# Designing a minibinder against a CENP-V/GFA domain-containing protein

A methionine at the very start of the target's chain offers a flexible, oily side chain beside a patch of beta strands. The target is a CENP-V/GFA domain-containing protein from Dikarya, and the binder is a helical miniprotein of 66 residues.

Target sequence: MLAHNGGCLCGKIRYIYTGEPTTKVLCHCSDCRKISGSNYSVNFLIPEASFRVTVGTPKIFSKVADSGETINSYFCSHCGSMLWRESANCGPNKVVKAGTLDDSGKIISSAVFDAEVFTRSRIEWVLPIAGANQRVVE

Starting binder: GLSDEELEAAFEDPEFFKWMQENPELQQEAYEEAKKRGSDPSQESFEEMVKKYRKYRKEKGLKKSQ

In silico complex, binder last:
């Protein structure tokens, strides 16, 4: 089984997952811009059965989306790093922020992304990823 | 190394992750050593932590039985 480590900037929260993400996706919605502090979020969807926290305990921020769905955001209360999100809409998956993976630059550079979602909200100067399914909403 | 069955057994063992939580310096050490050796430090450090855990469990079991 292949293992992948990650964590927050300060090291107080660490996690591991095994195997491959079920989906790799960019989300352009405004909530993802707020959560990431960036143009979009970069997400690896990891089955919860394959995901474990190895150091520390993240803090949780919960928000009810316009759909009525509760979305839970897991972050380091010491350094602020957003680590993963989860919701019923994503099934039994942790929506891991790929930038928090160890060696994230290499991992993200070689990743094949399946989709981009909420593309109606894409910042005008951000180009689509070639080959990824382009979805106006989710 | 360890077989896939041995790695999976550790991954499903809640006591392994409790022990991992208690030993953050060992995790950092294993990762840094794997990084020096390897092309896959996440995999190698995970396998190393499973080996250390199995040794810990064996030693803990011997103490209980004595």
């Amino acid at each position: 089984m292949l293992a992948h480590n990650g964590g927050c900037l300060c090291g107080k929260i660490r996690y591991i997952y095994t195997g491959e993400p079920t989906t790799k996706v960019l989300c352009h919605c405004s909530d993802c811009r707020k959560i990431s502090g960036s143009n979009y979020s970069v997400n690896f969807l990891i089955p919860e059965a394959s995901f474990r926290v190895t150091v520390g305990t993240p803090k949780i921020f919960s928000k009810v989306a316009d759909s009525g769905e509760t979305i839970n955001s897991y972050f380091c209360s010491h350094c602020g790093s957003m680590l993963w999100r989860e919701s019923a809409n994503c099934g039994p998956n942790k929506v891991v922020k790929a930038g928090t993976l160890d060696d994230s630059g290499k991992i993200i550079s070689s990743a094949v992304f399946d989709a981009e979602v909420f593309t109606r909200s894409r910042i005008e100067w951000v180009l689509p990823i070639a080959g990824a399914n382009q979805r106006v909403v989710e | 190394g360890l077989s896939d069955e041995e790695l999976e057994a550790a991954f499903e063992d809640p006591e392994f992750f409790k022990w991992m939580q208690e030993n953050p310096e060992l995790q950092q050490e294993a990762y840094e050593e794997a990084k020096k050796r390897g092309s896959d430090p996440s995999q190698e450090s995970f396998e190393e932590m499973v080996k250390k855990y199995r040794k810990y469990r064996k030693e803990k079991g011997l103490k209980k039985s004595q």

All structures and binding outcomes here are computed rather than measured. Each trial modifies the template, meaning the best design so far.

## Trial 1: F11W

Binder F11, in helix 1, rests against target M1, T18, S50 and R52. True or false: F11W favors binding?

True, by prediction, and W11 enters the template. It keeps those neighbors, adds target I16, Y17 and F51, and makes backbone-mediated hydrogen bonds with A49 and R52. The larger ring probably fills the site better, and it carries a hydrogen-bond donor that phenylalanine lacks.

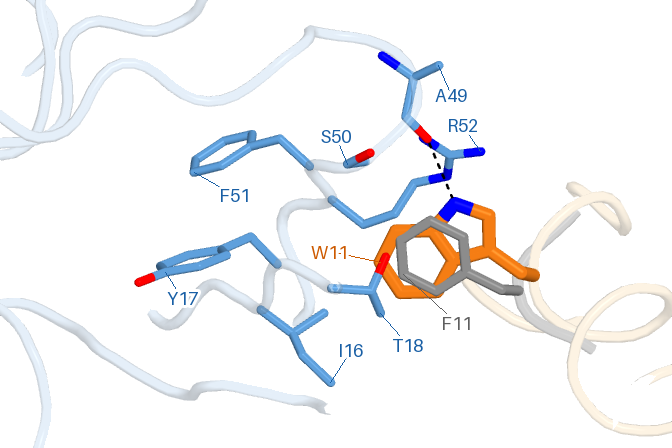
F11W among target I16, Y17, T18 and A49 through R52, with the old side chain gray, the new one orange and target residues blue. These views use one predicted model apiece and draw its polar contacts as dashes; some don't hold up in repeat predictions, and the text doesn't count them.

## Trial 2: E12K, Q27F and R37K

Binder E12 grazes target R52, while Q27, in helix 3, hydrogen-bonds to the backbone and side chain of target T54. Binder R37 has no lasting contact. Should we expect E12K, Q27F and R37K to help?

No, expect a steep decline, with no reliable bound structure. Phenylalanine cannot make glutamine's hydrogen bonds, and K12 may repel target R52, but these effects are not separated.

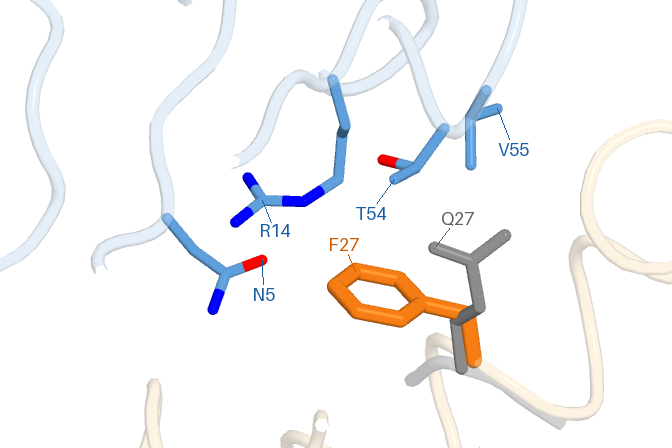
Q27F beside target N5, R14, T54 and V55.

## Trial 3: D4T and E8P

Binder D4 and E8, in helix 1, only brush target M1. After D4T and E8P, how does the binder compare with the template?

It is predicted to bind comparably, and the template stays. T4 loses its contact, while P8 still brushes target M1. Such light contacts probably leave little to lose.

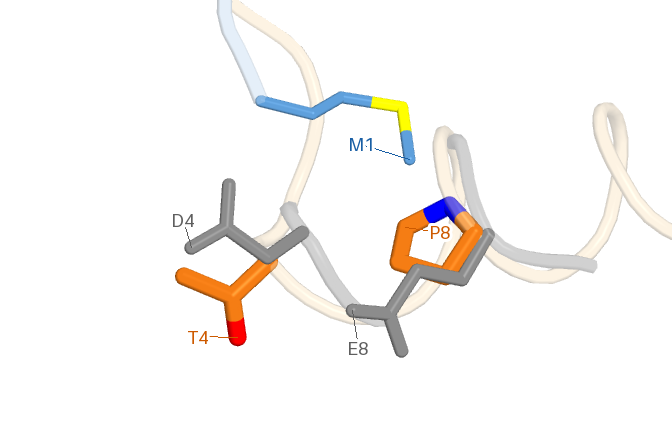
E8P and D4T near target M1.

## Trial 4: L26K and Q27F

Binder L26 lies off the interface, next to Q27, which holds target T54. Are L26K and Q27F bad news for binding?

Yes, predicted binding suffers badly, and the binder cannot be placed with confidence. Q27F recurs from trial 2, which suggests that its lost hydrogen bonds matter, although L26K could contribute.

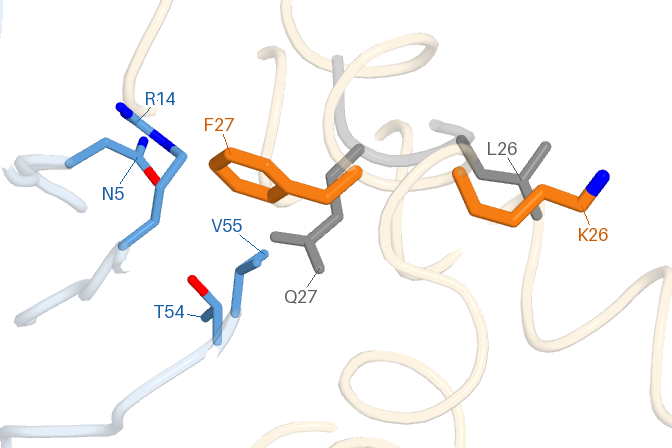
Q27F and L26K with target N5, R14, T54 and V55.

## Trial 5: D4E and F17W

Binder D4 skims target M1, and F17, in helix 2, lies against target R52 and T54. True or false: D4E with F17W favors binding?

True in the model, and both carry forward. E4 reaches target M1, packing against it and hydrogen-bonding to its backbone. W17 adds target I16 to the old ring's contacts. Extra reach at either position could explain the gain.

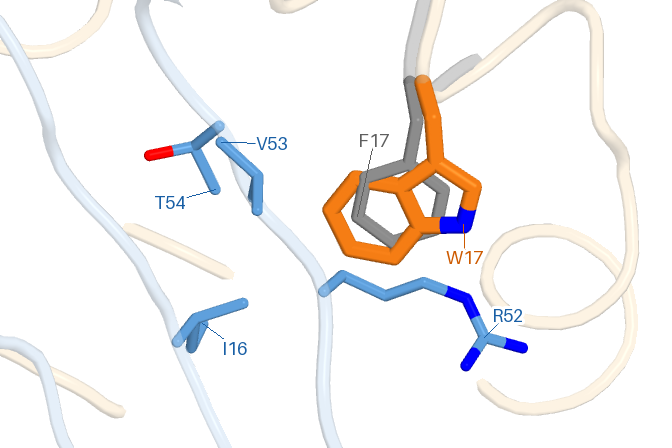
F17W against target I16, R52, V53 and T54.

## Trial 6: Q21R

Binder Q21, in helix 2, lies along target T54, V55 and G56, hydrogen-bonding to the G56 backbone. If we introduce Q21R, should the binder improve?

No, expect a decline. R21 touches only target T54, and the salt bridge between binder E12 and target R52 disappears. Arginine may be too long to fit where glutamine does.

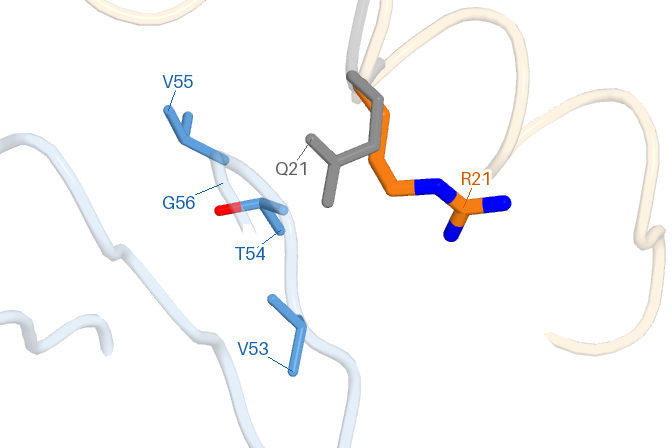
Q21R beside target V53, T54, V55 and G56.

## Trial 7: M20I and F46D

Binder M20 touches target T54, and F46, in helix 4, covers target M1 and I16. Where do M20I and F46D leave the binder?

Far below the template in predicted binding, with no dependable placement. Aspartate probably suits this oily patch poorly, though the branched isoleucine may also disturb helix 2.

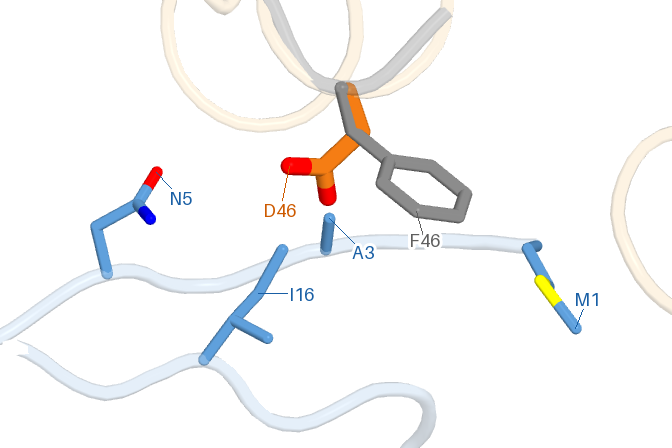
F46D, laid onto the earlier design's pose, with target M1, A3, N5 and I16.

## Trial 8: S42H and Q43R

In helix 4, binder S42 touches target A3 and H4 and hydrogen-bonds to N5. Binder Q43 bonds to the backbone of target M1 and A3. Do S42H and Q43R spell trouble?

Yes, computed binding falls sharply, and no credible complex emerges. Bulkier side chains plausibly disrupt this close network of hydrogen bonds.

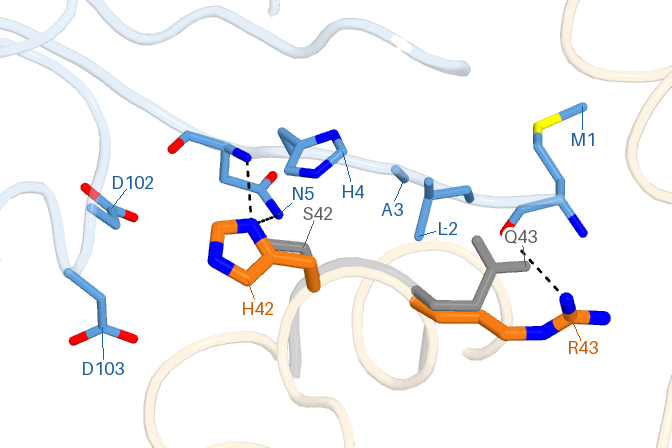
S42H and Q43R with target M1 through N5, D102 and D103.

## Trial 9: E5K

Binder E5, in helix 1, has no steady partner on the target. True or false: E5K favors binding?

False; predicted binding is essentially unaffected, so E5 stays. K5 finds no partner either. Binder E12 loses its salt bridge to target R52, which suggests that this bridge is dispensable.

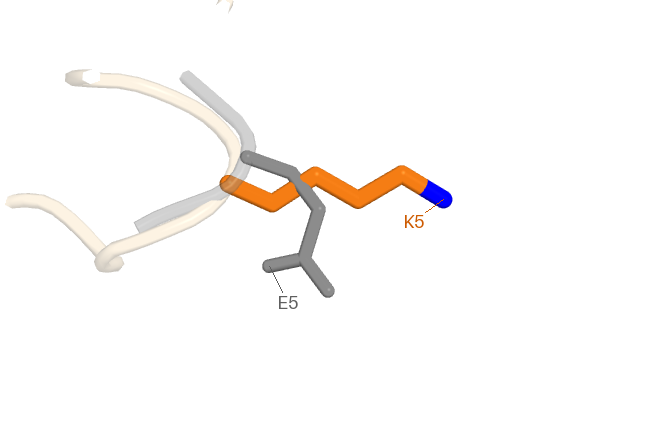
E5K, with no target residue close enough to draw.

## Trial 10: W17F, Q21R and Q27F

Binder W17 covers target I16, R52 and T54, while binder Q21 and Q27 hydrogen-bond to target G56 and T54, respectively. Should W17F, Q21R and Q27F bring improvement?

No, expect a large decline, and the bound arrangement is uncertain. Together they probably loosen several neighboring holds along one target strand.

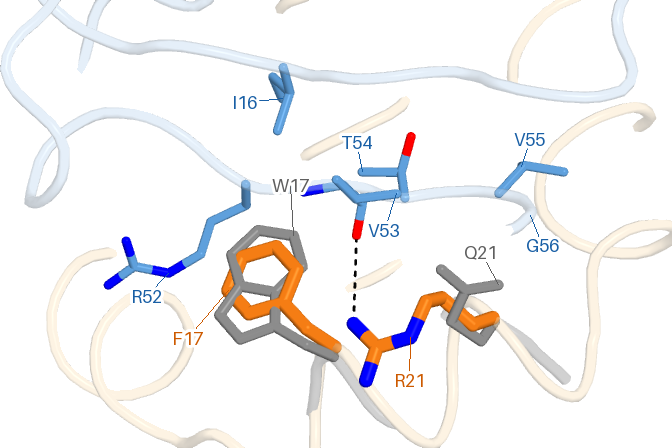
Q21R and W17F with target I16 and R52 through G56.

## Trial 11: W11F, Q21R and Q27H

Binder W11 nestles among target M1, I16 through T18 and A49 through R52, while binder Q21 and Q27 hold target T54 through G56. How does the binder fare after W11F, Q21R and Q27H?

It is predicted to bind far worse, with no trustworthy structure. Earlier trials favor both W11 and Q21 over these replacements, so the share due to H27 is unknown.

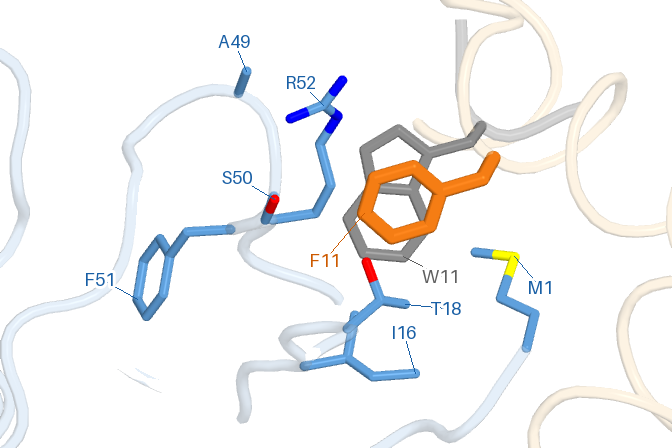
W11F among target M1, I16, T18 and A49 through R52.

## Trial 12: W19F

Binder W19, in helix 2, makes no sustained target contact. Is W19F bad news?

No, the prediction is neutral, and W19 stays. F19 also remains off the interface, which probably explains the tolerance, although binder Y31 stops touching target N5.

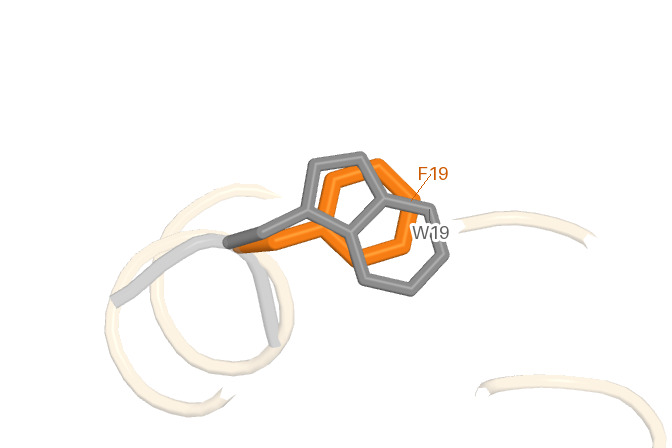
W19F, with no target residue within drawing range.

## Trial 13: Q27S

Binder Q27 presses against target T54 and bonds to its backbone and side chain. True or false: Q27S favors binding?

False; it strongly disfavors binding in the model. S27 merely grazes target V55, and binder S42 loses contact with target A3. Serine is polar but apparently too short, so this position seems to need reach as well as hydrogen bonding.

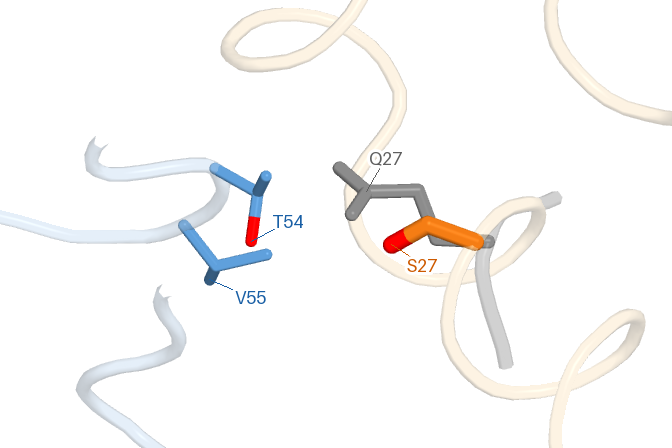
Q27S beside target T54 and V55.

## Trial 14: L7M and Y31E

Binder L7 touches target M1. Binder Y31, in helix 3, leans on target N5 and D102, hydrogen-bonding to the latter. Should we expect a gain from L7M and Y31E?

No, expect a heavy loss, without a reliable docking position. Repulsion between E31 and target D102 is plausible, though L7M is not tested alone.

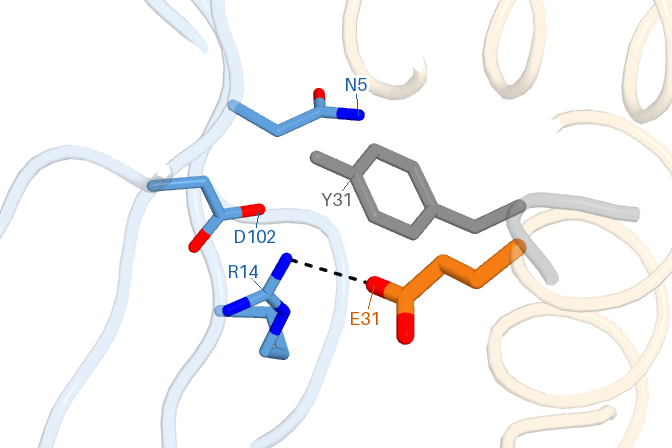
Y31E near target N5, R14 and D102.

## Trial 15: W11F and S42D

Binder W11 fills the site around target I16 and F51, and S42 sits against target A3, H4 and N5. Following W11F and S42D, how does binding compare?

It is computed to be much weaker, and the complex cannot be confidently modelled. The smaller ring presumably surrenders the earlier gain, while aspartate may fit serine's close quarters poorly.

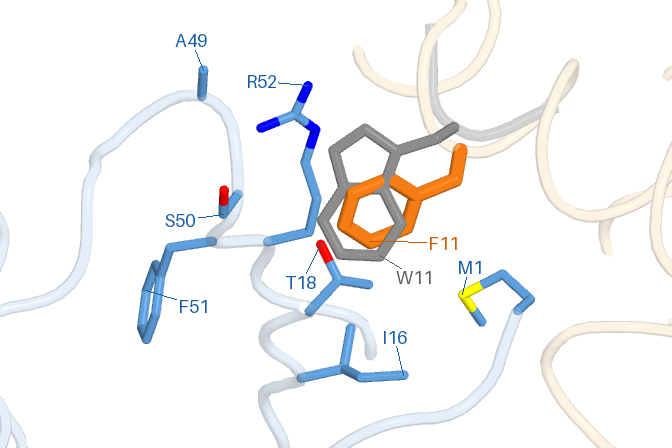
W11F with target M1, I16, T18 and A49 through R52.

## Trial 16: E44Y

Binder E44, in helix 4, has no stable contact with the target. Does E44Y do any harm?

Yes, predicted binding suffers greatly, although Y44 also lacks a target partner. Binder S42 loses target A3 and its bond to the N5 backbone, binder Y31 loses target N5, and binder Q43 gains target L2. Helix 4 may shift, but direct contacts do not explain the drop.

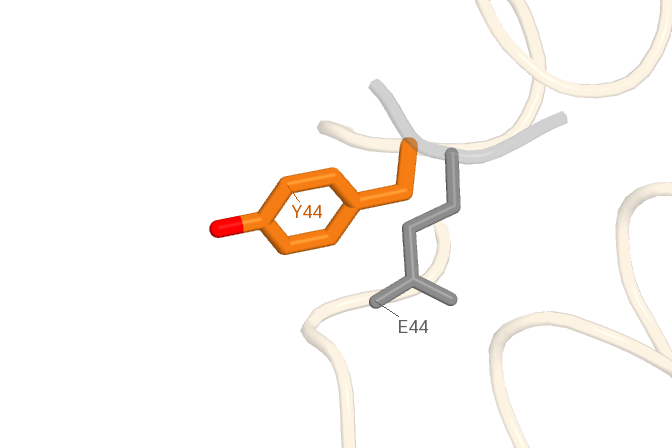
E44Y, with no target residue near enough to show.

## Trial 17: W17F and Q43Y

Binder W17 spans target I16, R52 and T54, and Q43 bonds to the backbone of target M1 and A3. True or false: W17F with Q43Y favors binding?

False; modelled binding is far worse. F17 no longer reaches target I16, Y43 touches target M1 without either hydrogen bond, and binder W11 loses that methionine. Both the smaller ring and the missing amide probably contribute.

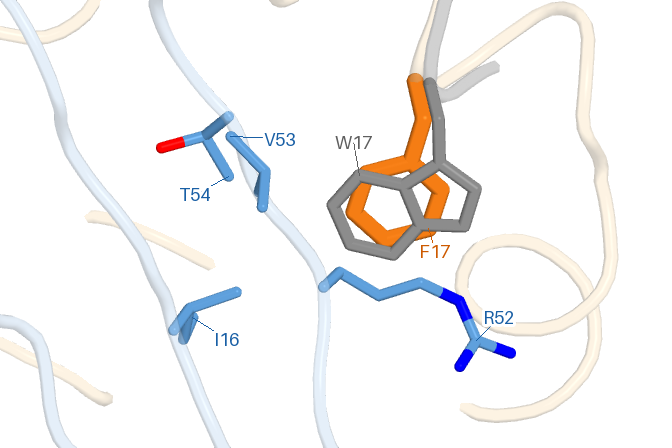
W17F against target I16, R52, V53 and T54.

## Trial 18: E4F, K36A and S39L

Binder E4 touches target M1 and bonds to its backbone. Binder K36, in helix 3, and S39, in a loop, lie off the interface. Should E4F, K36A and S39L improve the binder?

Yes, improvement is expected, and all three join the template. F4 lies against target M1 without the hydrogen bond, while A36 and L39 make no steady contact. An aromatic ring suits methionine, but the other substitutions might help by stabilizing the fold.

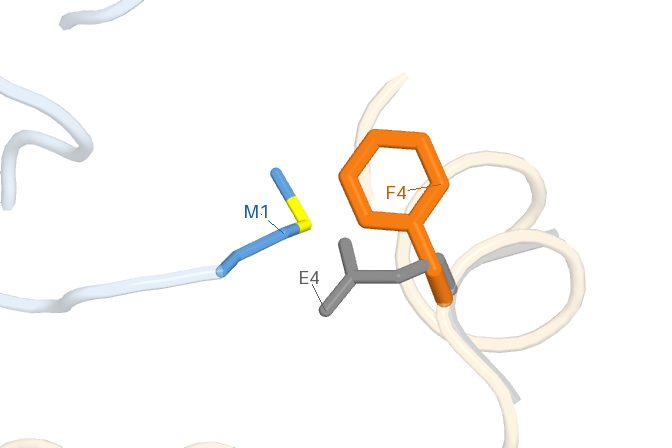
E4F beside target M1.

## Trial 19: Y31R and K52A

Binder Y31 touches target N5 and hydrogen-bonds to D102, while binder K52, in helix 4, has no target partner. How does the binder compare after Y31R and K52A?

It is predicted to bind far worse. R31 meets target R14, bringing positive charges together, and binder E12 loses its salt bridge. Repulsion and the lost tyrosine contacts are likely causes, though K52A may contribute.

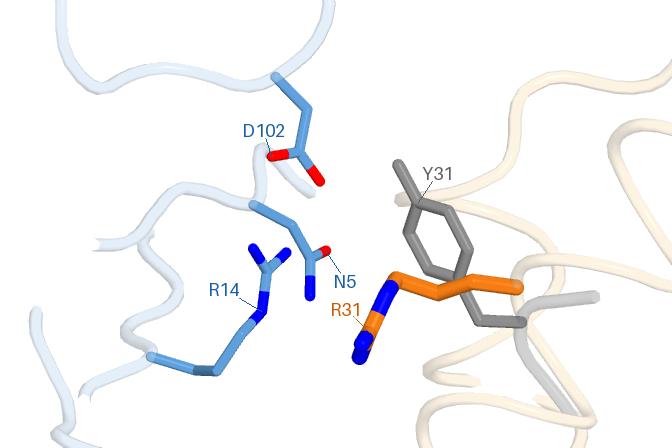
Y31R near target N5, R14 and D102.

## The resulting design

The best design comes from trial 18 and is predicted to bind far better than the start, with a confidently modelled interface. Relative to the start, it carries D4F, F11W, F17W, K36A and S39L.

Final binder: GLSFEELEAAWEDPEFWKWMQENPELQQEAYEEAKARGLDPSQESFEEMVKKYRKYRKEKGLKKSQ

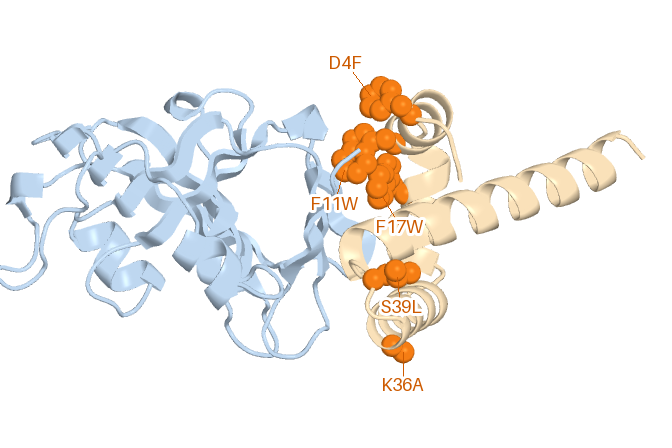
The whole final complex, with the target pale blue, the binder pale orange and side chains that differ from the start as orange spheres.

## What this target wants

The predictions favor large aromatic side chains over target M1, I16 and the strand around R52. Tryptophan at binder position 11 has the clearest support. Binder W17, F4 and F46 fit the same pattern, though their evidence comes from combined substitutions.

Around that core, they favor neutral hydrogen-bonding side chains of suitable length. Binder Q27 holds target T54 and binder Q21 holds target G56, each supported by a single substitution. Combined trials also favor keeping binder S42 and Q43 against the target's first residues, and binder Y31 beside target D102.

The predictions argue against shortening Q27, crowding positions 42 and 43, or placing charge at 21, 31 or 46. Positions off the interface can be tolerant, as E5K and W19F show, but E44Y warns that even these can carry a large predicted cost.